The target is a transcriptional regulator from Chitinophagaceae, possibly a single domain of the full protein.

Target sequence: MLESRHFYNFFAAISEDPRINTTHISLYFSLLHFWEAHEFAIPLQVFSHDIMPLAKILSTTTYHQRLKDLNEFGYIRYEPSYKRNVGSKIYMQLNDLSTKATANT

Starting binder sequence: EEEEEEELEEEIRRLERRIRMLMEMFLAFVAAVLALARRARGRSPEVRRRMRRELAALFEYRDELADEALERLLARLERVERRLERRRRRRQ

Structure prediction before any mutation:
């Protein structure tokens, strides 16, 4: 179940991550907003044209790079689509980020 | 009927959860922006000015998202709560 502490755990992780910039933040919160609008469906299926305007990202190259960054950093799991009419799958990974930090406290 | 009242109560809980999550998303957004701002400390005045502009843009972006989503969810919540209240009064 998605709970408010999951967003707090994202903040805890991101505050220690020097690789994260403003574009990563806007992209991540655009994905969260889109996910809420789709009633937190799992997986979240997205097209770049749905997310880029929300995130204020003008370049598809930047969009995909930041999405790959978030995946490599562990903030999301991103499964690109092979088909033009099928959106990419995204898993927001909120639970995985918090477990290690909470256990060390 | 009792089934309808239960469905309304469940919808209220669902809407309240969505509103709470939306508020937490915006709080997390603010916290993330503050973390970015802290990383600009000790940098050149030019870097700090650029960061300030980027952060201001992020807050304007937040305001656009918050106004639309929150207004919609609160209006729905109010409507459902009124229907539940009317239902309960009739059952008394």
């Amino acid at each position: 179940m998605l709970e408010s502490r999951h967003f707090y755990n994202f903040f805890a992780a991101i505050s220690e991550d020097p690789r994260i910039n403003t574009t990563h933040i806007s992209l991540y919160f655009s994905l969260l907003h889109f996910w809420e609008a789709h009633e937190f469906a799992i997986p979240l299926q997205v097209f770049s044209h749905d997310i880029m305007p929300l995130a204020k990202i003008l370049s598809t190259t930047t969009y995909h790079q930041r999405l790959k960054d978030l995946n490599e950093f562990g903030y999301i799991r991103y499964e690109p689509s092979y088909k033009r009419n099928v959106g990419s799958k995204i898993y927001m990974q909120l639970n995985d980020l918090s477990t290690k930090a909470t256990a060390n406290t | 009927e009792e089934e309808e009242e239960e469905e309304l109560e469940e919808e209220i809980r669902r809407l309240e959860r969505r509103i709470r999550m939306l508020m937490e998303m915006f709080l997390a957004f603010v916290a993330a922006v503050l973390a970015l701002a802290r990383r600009a400390r000790g940098r050149s005045p030019e870097v700090r000015r650029r960061m300030r502009r980027e952060l201001a843009a992020l807050f304007e972006y937040r305001d656009e998202l918050a106004d639309e989503a929150l207004e919609r969810l609160l209006a729905r919540l109010e409507r459902v709560e009124r229907r539940l209240e009317r239902r309960r009064r009739r059952r008394q």

All structures and outcomes below are computed predictions, not measurements, and real binding may differ.

The A28→I mutant, altered in the binder's first helix, is predicted to bind worse than the starting sequence. A28 lies against the target's F7, and with isoleucine there the binder cannot be placed reliably on the target. A branched side chain may be too bulky for this spot, so alanine stays.

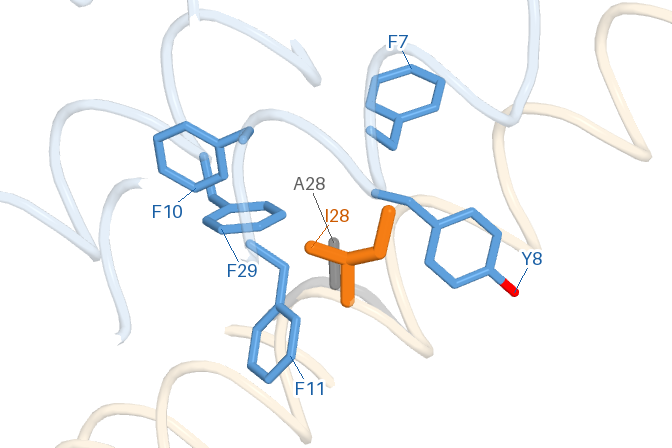
A28→I near target F7, Y8, F10, F11 and F29, with the old side chain in gray, the new one in orange and target residues in blue. Each close-up shows one of several predicted models, with close polar atoms joined by dashes; some don't hold up in repeat predictions, and the text doesn't count them.

With L58→T, in the second helix, predicted affinity rises. Leucine rests on the target's T22 and S26, which threonine only grazes. Nearby, binder R62 gains hydrogen bonds to target S30 and the backbone of S26, though binder E54 loses its bond to target T22. The shorter side chain may let the helix settle differently. This mutant becomes the parent sequence, on which further substitutions are made and against which they are compared.

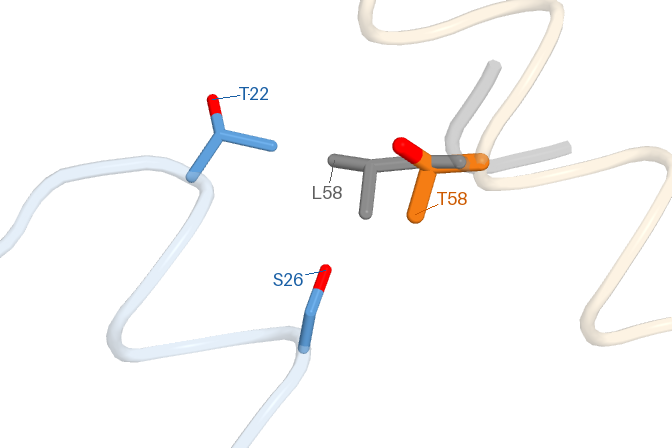
L58→T beside target T22 and S26.

Y61→F, also in the second helix, is predicted to be harmful and is dropped. Both rings touch the target's L54 and K56, but phenylalanine lacks the hydroxyl and loses the hydrogen bond to the L54 backbone. Binder R62 also loses its bond to the backbone of target S26. The polar tip of residue 61 seems to matter.

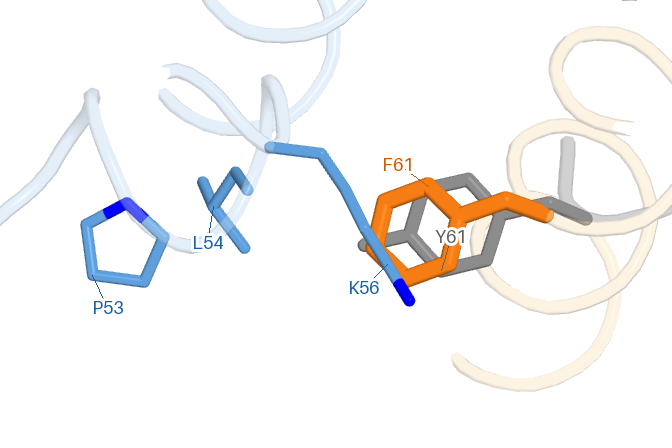
Y61→F with target P53, L54 and K56.

Predicted binding is much weaker with L65→K, a turn further along that helix. Lysine makes fuller contact with target H33 than leucine does, but binder Y61 loses its hydrogen bond to the backbone of target L54. A likely cost is partly burying a charge that has no salt-bridge partner. Leucine is retained.

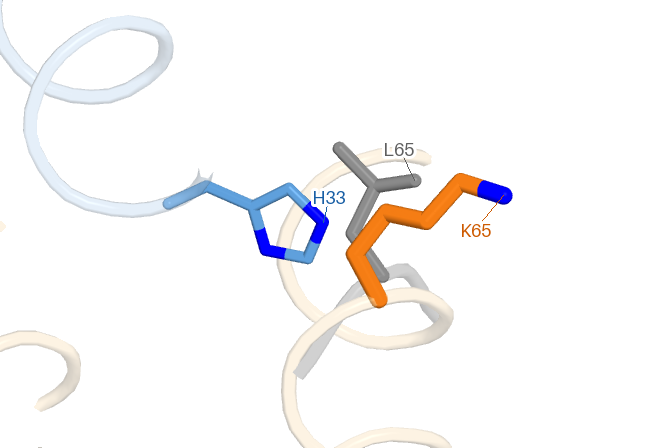
L65→K next to target H33.

The first-helix mutant R39→W is predicted to bind far worse and is discarded. Arginine donates hydrogen bonds to the backbone of D17 and I20 in a target loop, whereas the mutant yields no dependable model of the complex. A rigid, bulky indole probably cannot reach those carbonyls as a long, flexible side chain can.

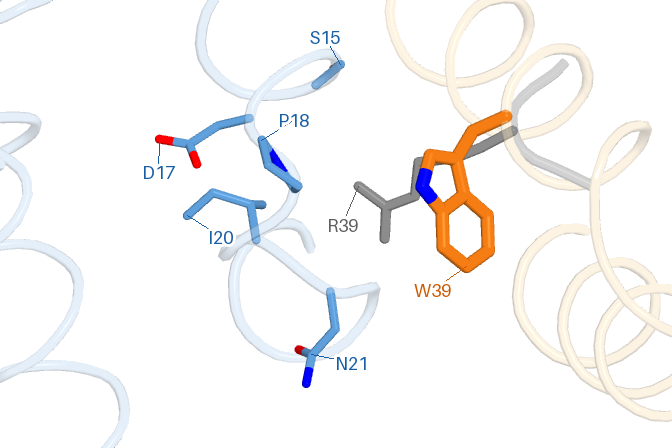
R39→W overlaid on the pose of the parent sequence, with target S15, D17, P18, I20 and N21.

When R18→N and F29→Y are made together in the first helix, predicted affinity falls. Binder R18 forms salt bridges with target E36 and E39 and a hydrogen bond to the E36 backbone, all of which asparagine trades for contact with target F40. The new tyrosine keeps phenylalanine's contacts with target I25 and F29. Lost charge pairing is the more obvious explanation, but neither substitution is tested alone. Neither is kept.

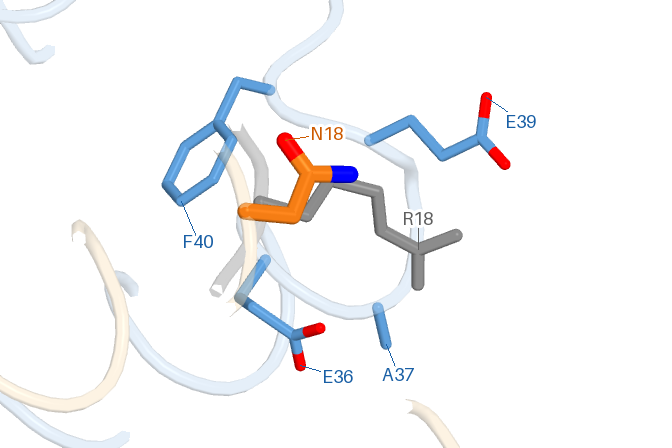
R18→N among target E36, A37, E39 and F40.

The second-helix pair T58→I and R62→H is predicted to be helpful. Isoleucine, β-branched like threonine, brushes target I25 as well as T22 and S26. Histidine hydrogen-bonds to target S26 and stays against F29 and S30, giving up arginine's bonds to S30 and the L54 backbone. Target T22 also gains a hydrogen bond from binder E54 and a contact with binder L55. The helix may sit more snugly, though the credit cannot be divided between the substitutions. Both enter the parent sequence.

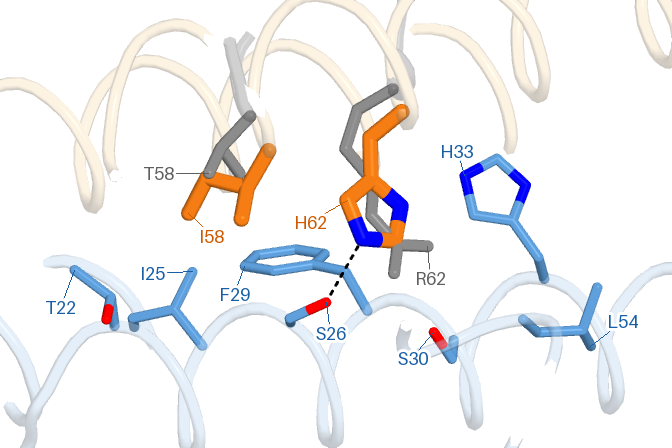
T58→I and R62→H with target T22, I25, S26, F29, S30, H33 and L54.

L36→T, in the first helix, weakens predicted binding. Leucine spans the target's N21, T22 and I25, while threonine reaches only I25, and binder R39 loses its hydrogen bond to the backbone of target D17. The longer nonpolar side chain appears to fill this corner and support the neighboring arginine, and it stays.

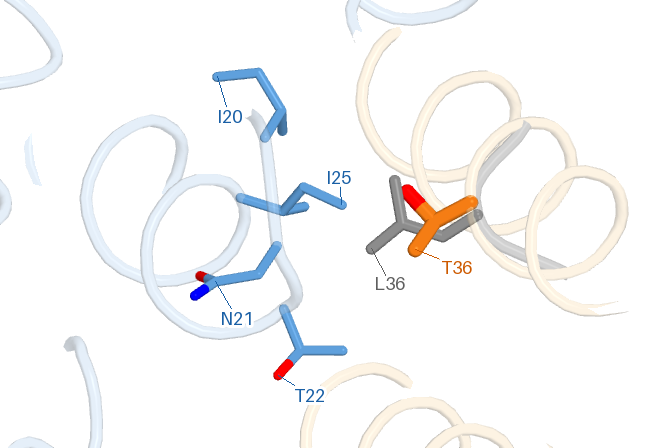
L36→T beside target I20, N21, T22 and I25.

The second-helix mutant Y61→N is predicted to bind better. In the current parent sequence, tyrosine hydrogen-bonds to the backbone of target P53 and leans on L54 and K56. Asparagine bonds to the L54 backbone and still touches K56. Together with Y61→F, this suggests that a hydrogen bond to this stretch of backbone is worth more than an aromatic ring. N61 is carried forward.

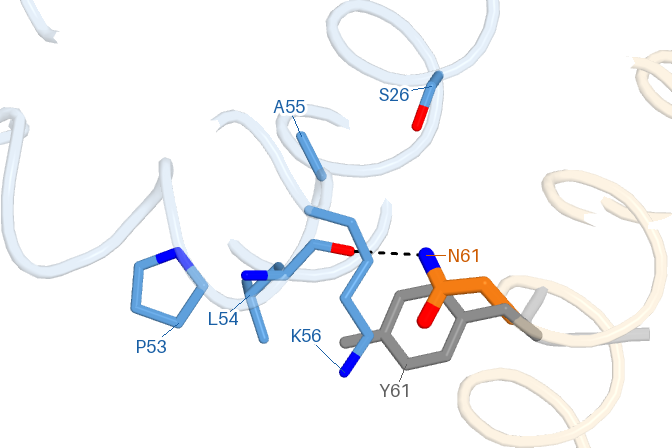
Y61→N with target S26, P53, L54, A55 and K56.

Predicted affinity falls with L65→A in the second helix. Leucine now lies against target H33 and L54. Alanine touches both too, but a methyl group presumably buries less nonpolar surface. Elsewhere, binder E24 loses contact with target F7, and binder I58 with target I25. The substitution is not kept.

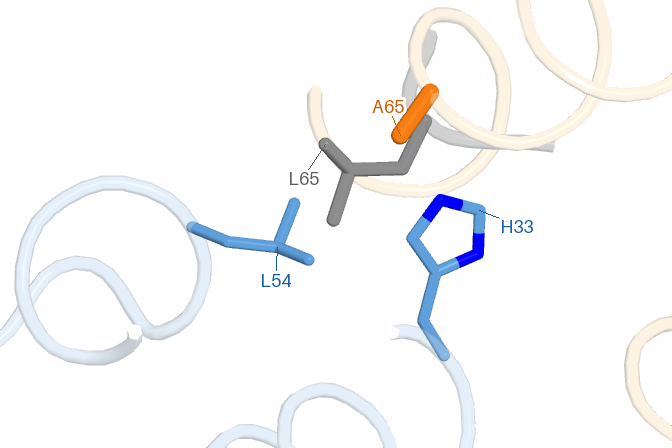
L65→A near target H33 and L54.

Combining R39→K in the first helix with L65→I in the second leaves predicted binding about the same. Lysine hydrogen-bonds to the target backbone at I14 and D17, where arginine uses D17 and I20, and isoleucine keeps leucine's contacts with target H33 and L54. Each replacement preserves the chemistry of its position, which may be why the pair is tolerated. The parent sequence is unchanged.

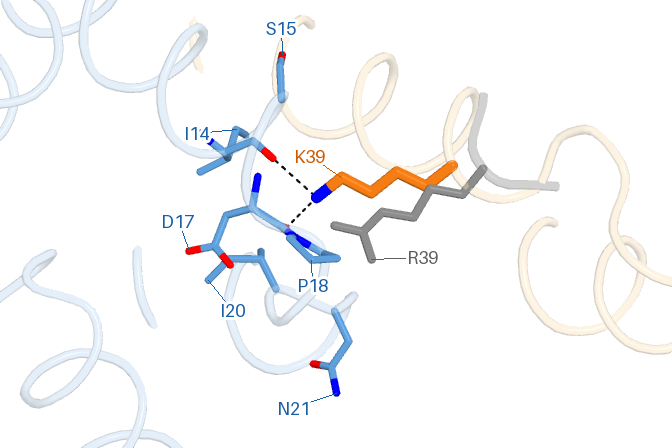
R39→K with target I14, S15, D17, P18, I20 and N21.

M21→F, in the first helix, is predicted to be harmless, with no clear gain. Methionine touches target L2, S4 and F40, while the ring keeps F40 and turns toward L32, W35 and E36. One set of contacts seems to be exchanged for another of similar value, and methionine stays.

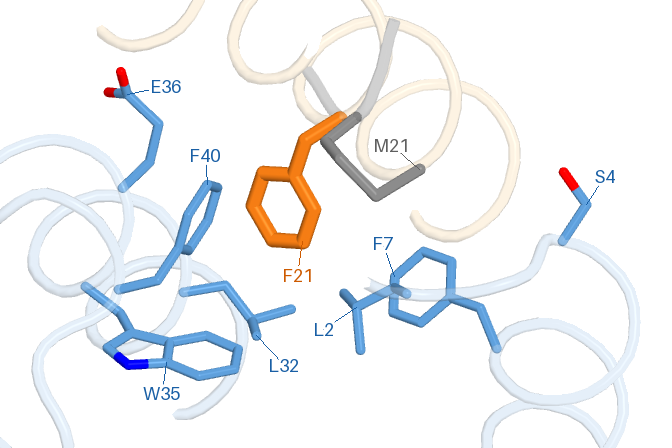
M21→F among target L2, S4, F7, L32, W35, E36 and F40.

The charge reversal R20→E, in the same helix, has little effect on predicted affinity. Neither side chain makes a lasting contact with the target, which probably explains why the sign of the charge matters so little here. It is not carried forward.

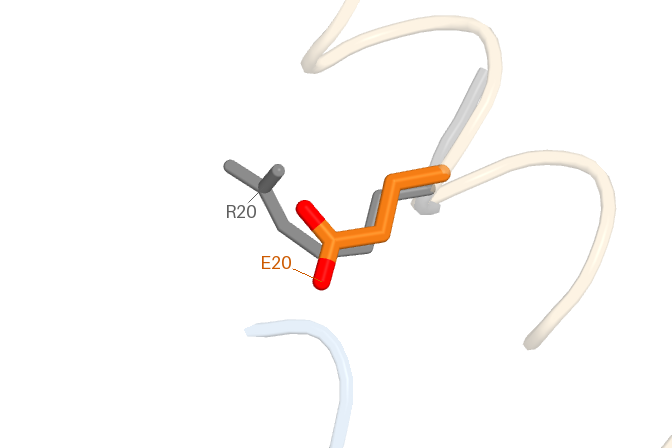
R20→E, with no target residue close enough to be drawn.

A mutant with both M21→F and L65→I, one in each helix, is predicted to bind about as well as the parent sequence. The phenylalanine meets target F7, W35, E36 and F40, while binder M25 loses its contacts with F7 and F40, so the ring may partly be taking over its neighbor's role. Isoleucine again sits against target H33 and L54. Since M21→F alone is also neutral, isoleucine looks like a fair stand-in for leucine. Neither substitution is adopted.

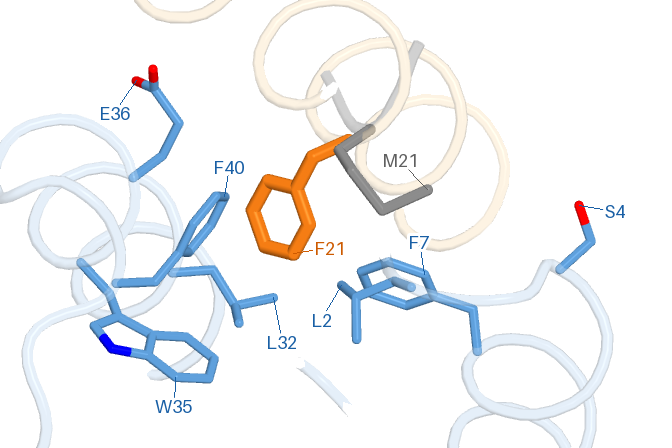
M21→F in the double mutant, with target L2, S4, F7, L32, W35, E36 and F40.

With L65→E in the second helix, predicted affinity falls sharply. Glutamate still touches target H33 and L54, so its contacts alone do not explain the drop, although binder M25 loses H33 and binder A35 loses target S15. Given that lysine also fares badly, alanine is worse and isoleucine is tolerated, the position seems to need a sizable nonpolar side chain. Leucine remains.

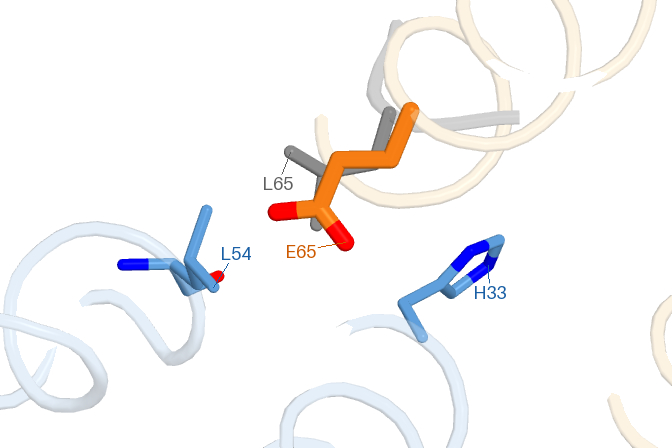
L65→E beside target H33 and L54.

Predicted binding holds steady with R17→F in the first helix. Arginine only skims target M1, whereas phenylalanine lies against target L2 and F40. The added contact brings no evident benefit, perhaps because it involves the target's N-terminal loop at the edge of the site. R17 is kept.

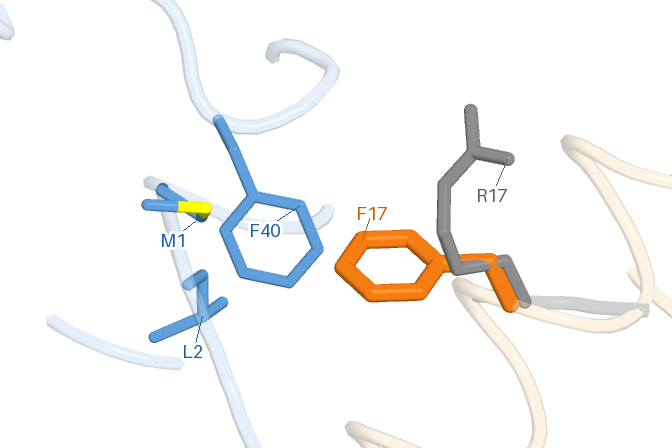
R17→F near target M1, L2 and F40.

E24→D, further along the first helix, is predicted to be neutral. The shorter acid keeps glutamate's contacts with target S4 and F7 and adds a hydrogen bond to S4. Such a bond may do little more than replace one with water. The parent sequence retains glutamate.

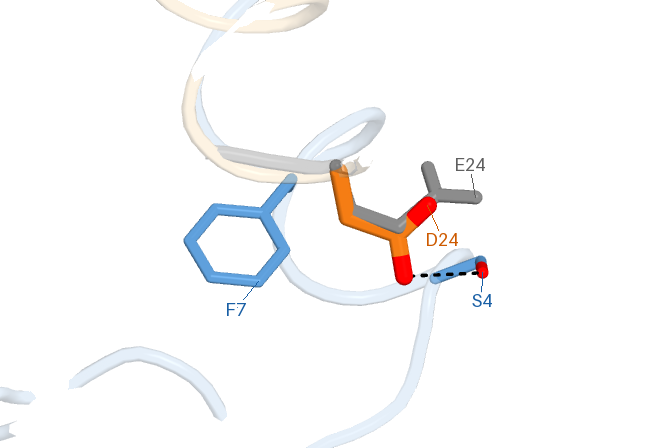
E24→D with target S4 and F7.

For the first-helix mutant A32→I, predicted affinity is essentially unchanged. Alanine touches only target I25, while isoleucine also reaches target F10, F11, I14 and F29. Binder A28 meanwhile loses contact with target F29. There is evidently room for a larger side chain, but the contacts do not explain why filling it gains nothing. Alanine stays.

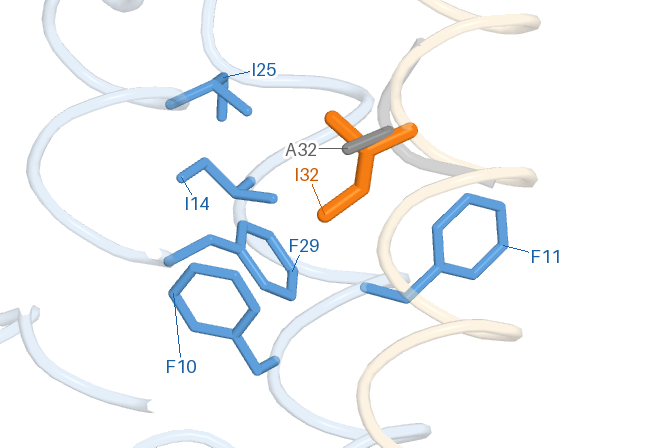
A32→I among target F10, F11, I14, I25 and F29.

The best design overall carries L58→I (by way of threonine), Y61→N and R62→H, all in the second helix. It is predicted to bind far better than the starting sequence, and its interface is modelled with confidence.

Final binder sequence: EEEEEEELEEEIRRLERRIRMLMEMFLAFVAAVLALARRARGRSPEVRRRMRRELAAIFENHDELADEALERLLARLERVERRLERRRRRRQ

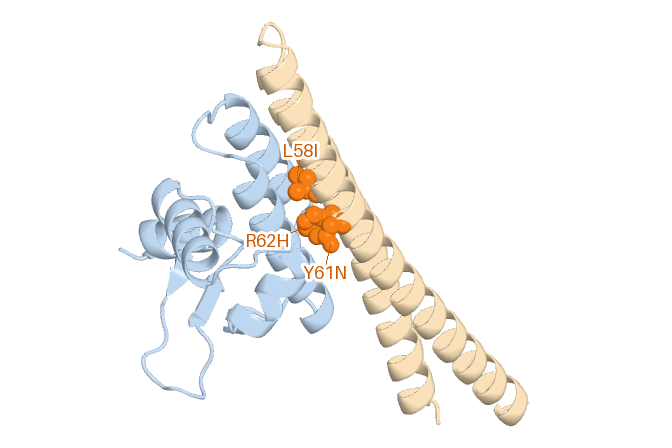
The final complex, with the target in pale blue, the binder in pale orange and the side chains that differ from the start as orange spheres.

Against this target, the predictions favor a first helix with a nonpolar face and a polar anchor at each end. Binder M21, M25, A28, F29, A32 and L36 cover the surface around target F7, I25, F29 and F40. Position 28 does better small and position 36 with the reach of leucine, while 21 and 32 accept larger nonpolar residues without gain. At one end, binder R18 pairs with target E36 and E39 and is probably worth keeping. At the other, position 39 suits a long, flexible donor, arginine or apparently lysine, for the target backbone around D17.

On the second helix, the predictions favor a β-branched residue at 58, with isoleucine there and histidine at 62 as the best pairing tried around target S26. They also favor a side chain at 61 that hydrogen-bonds to the backbone near target L54, preferably asparagine, and leucine or isoleucine at 65 against target H33 and L54. The changes most harmful to predicted binding are a charge of either sign at 65 and tryptophan at 39, followed by added bulk at 28, shrinking 36 or 65, and removing the polar group at 61. Extra contacts alone, as at 17, 24 and 32, do not raise predicted affinity.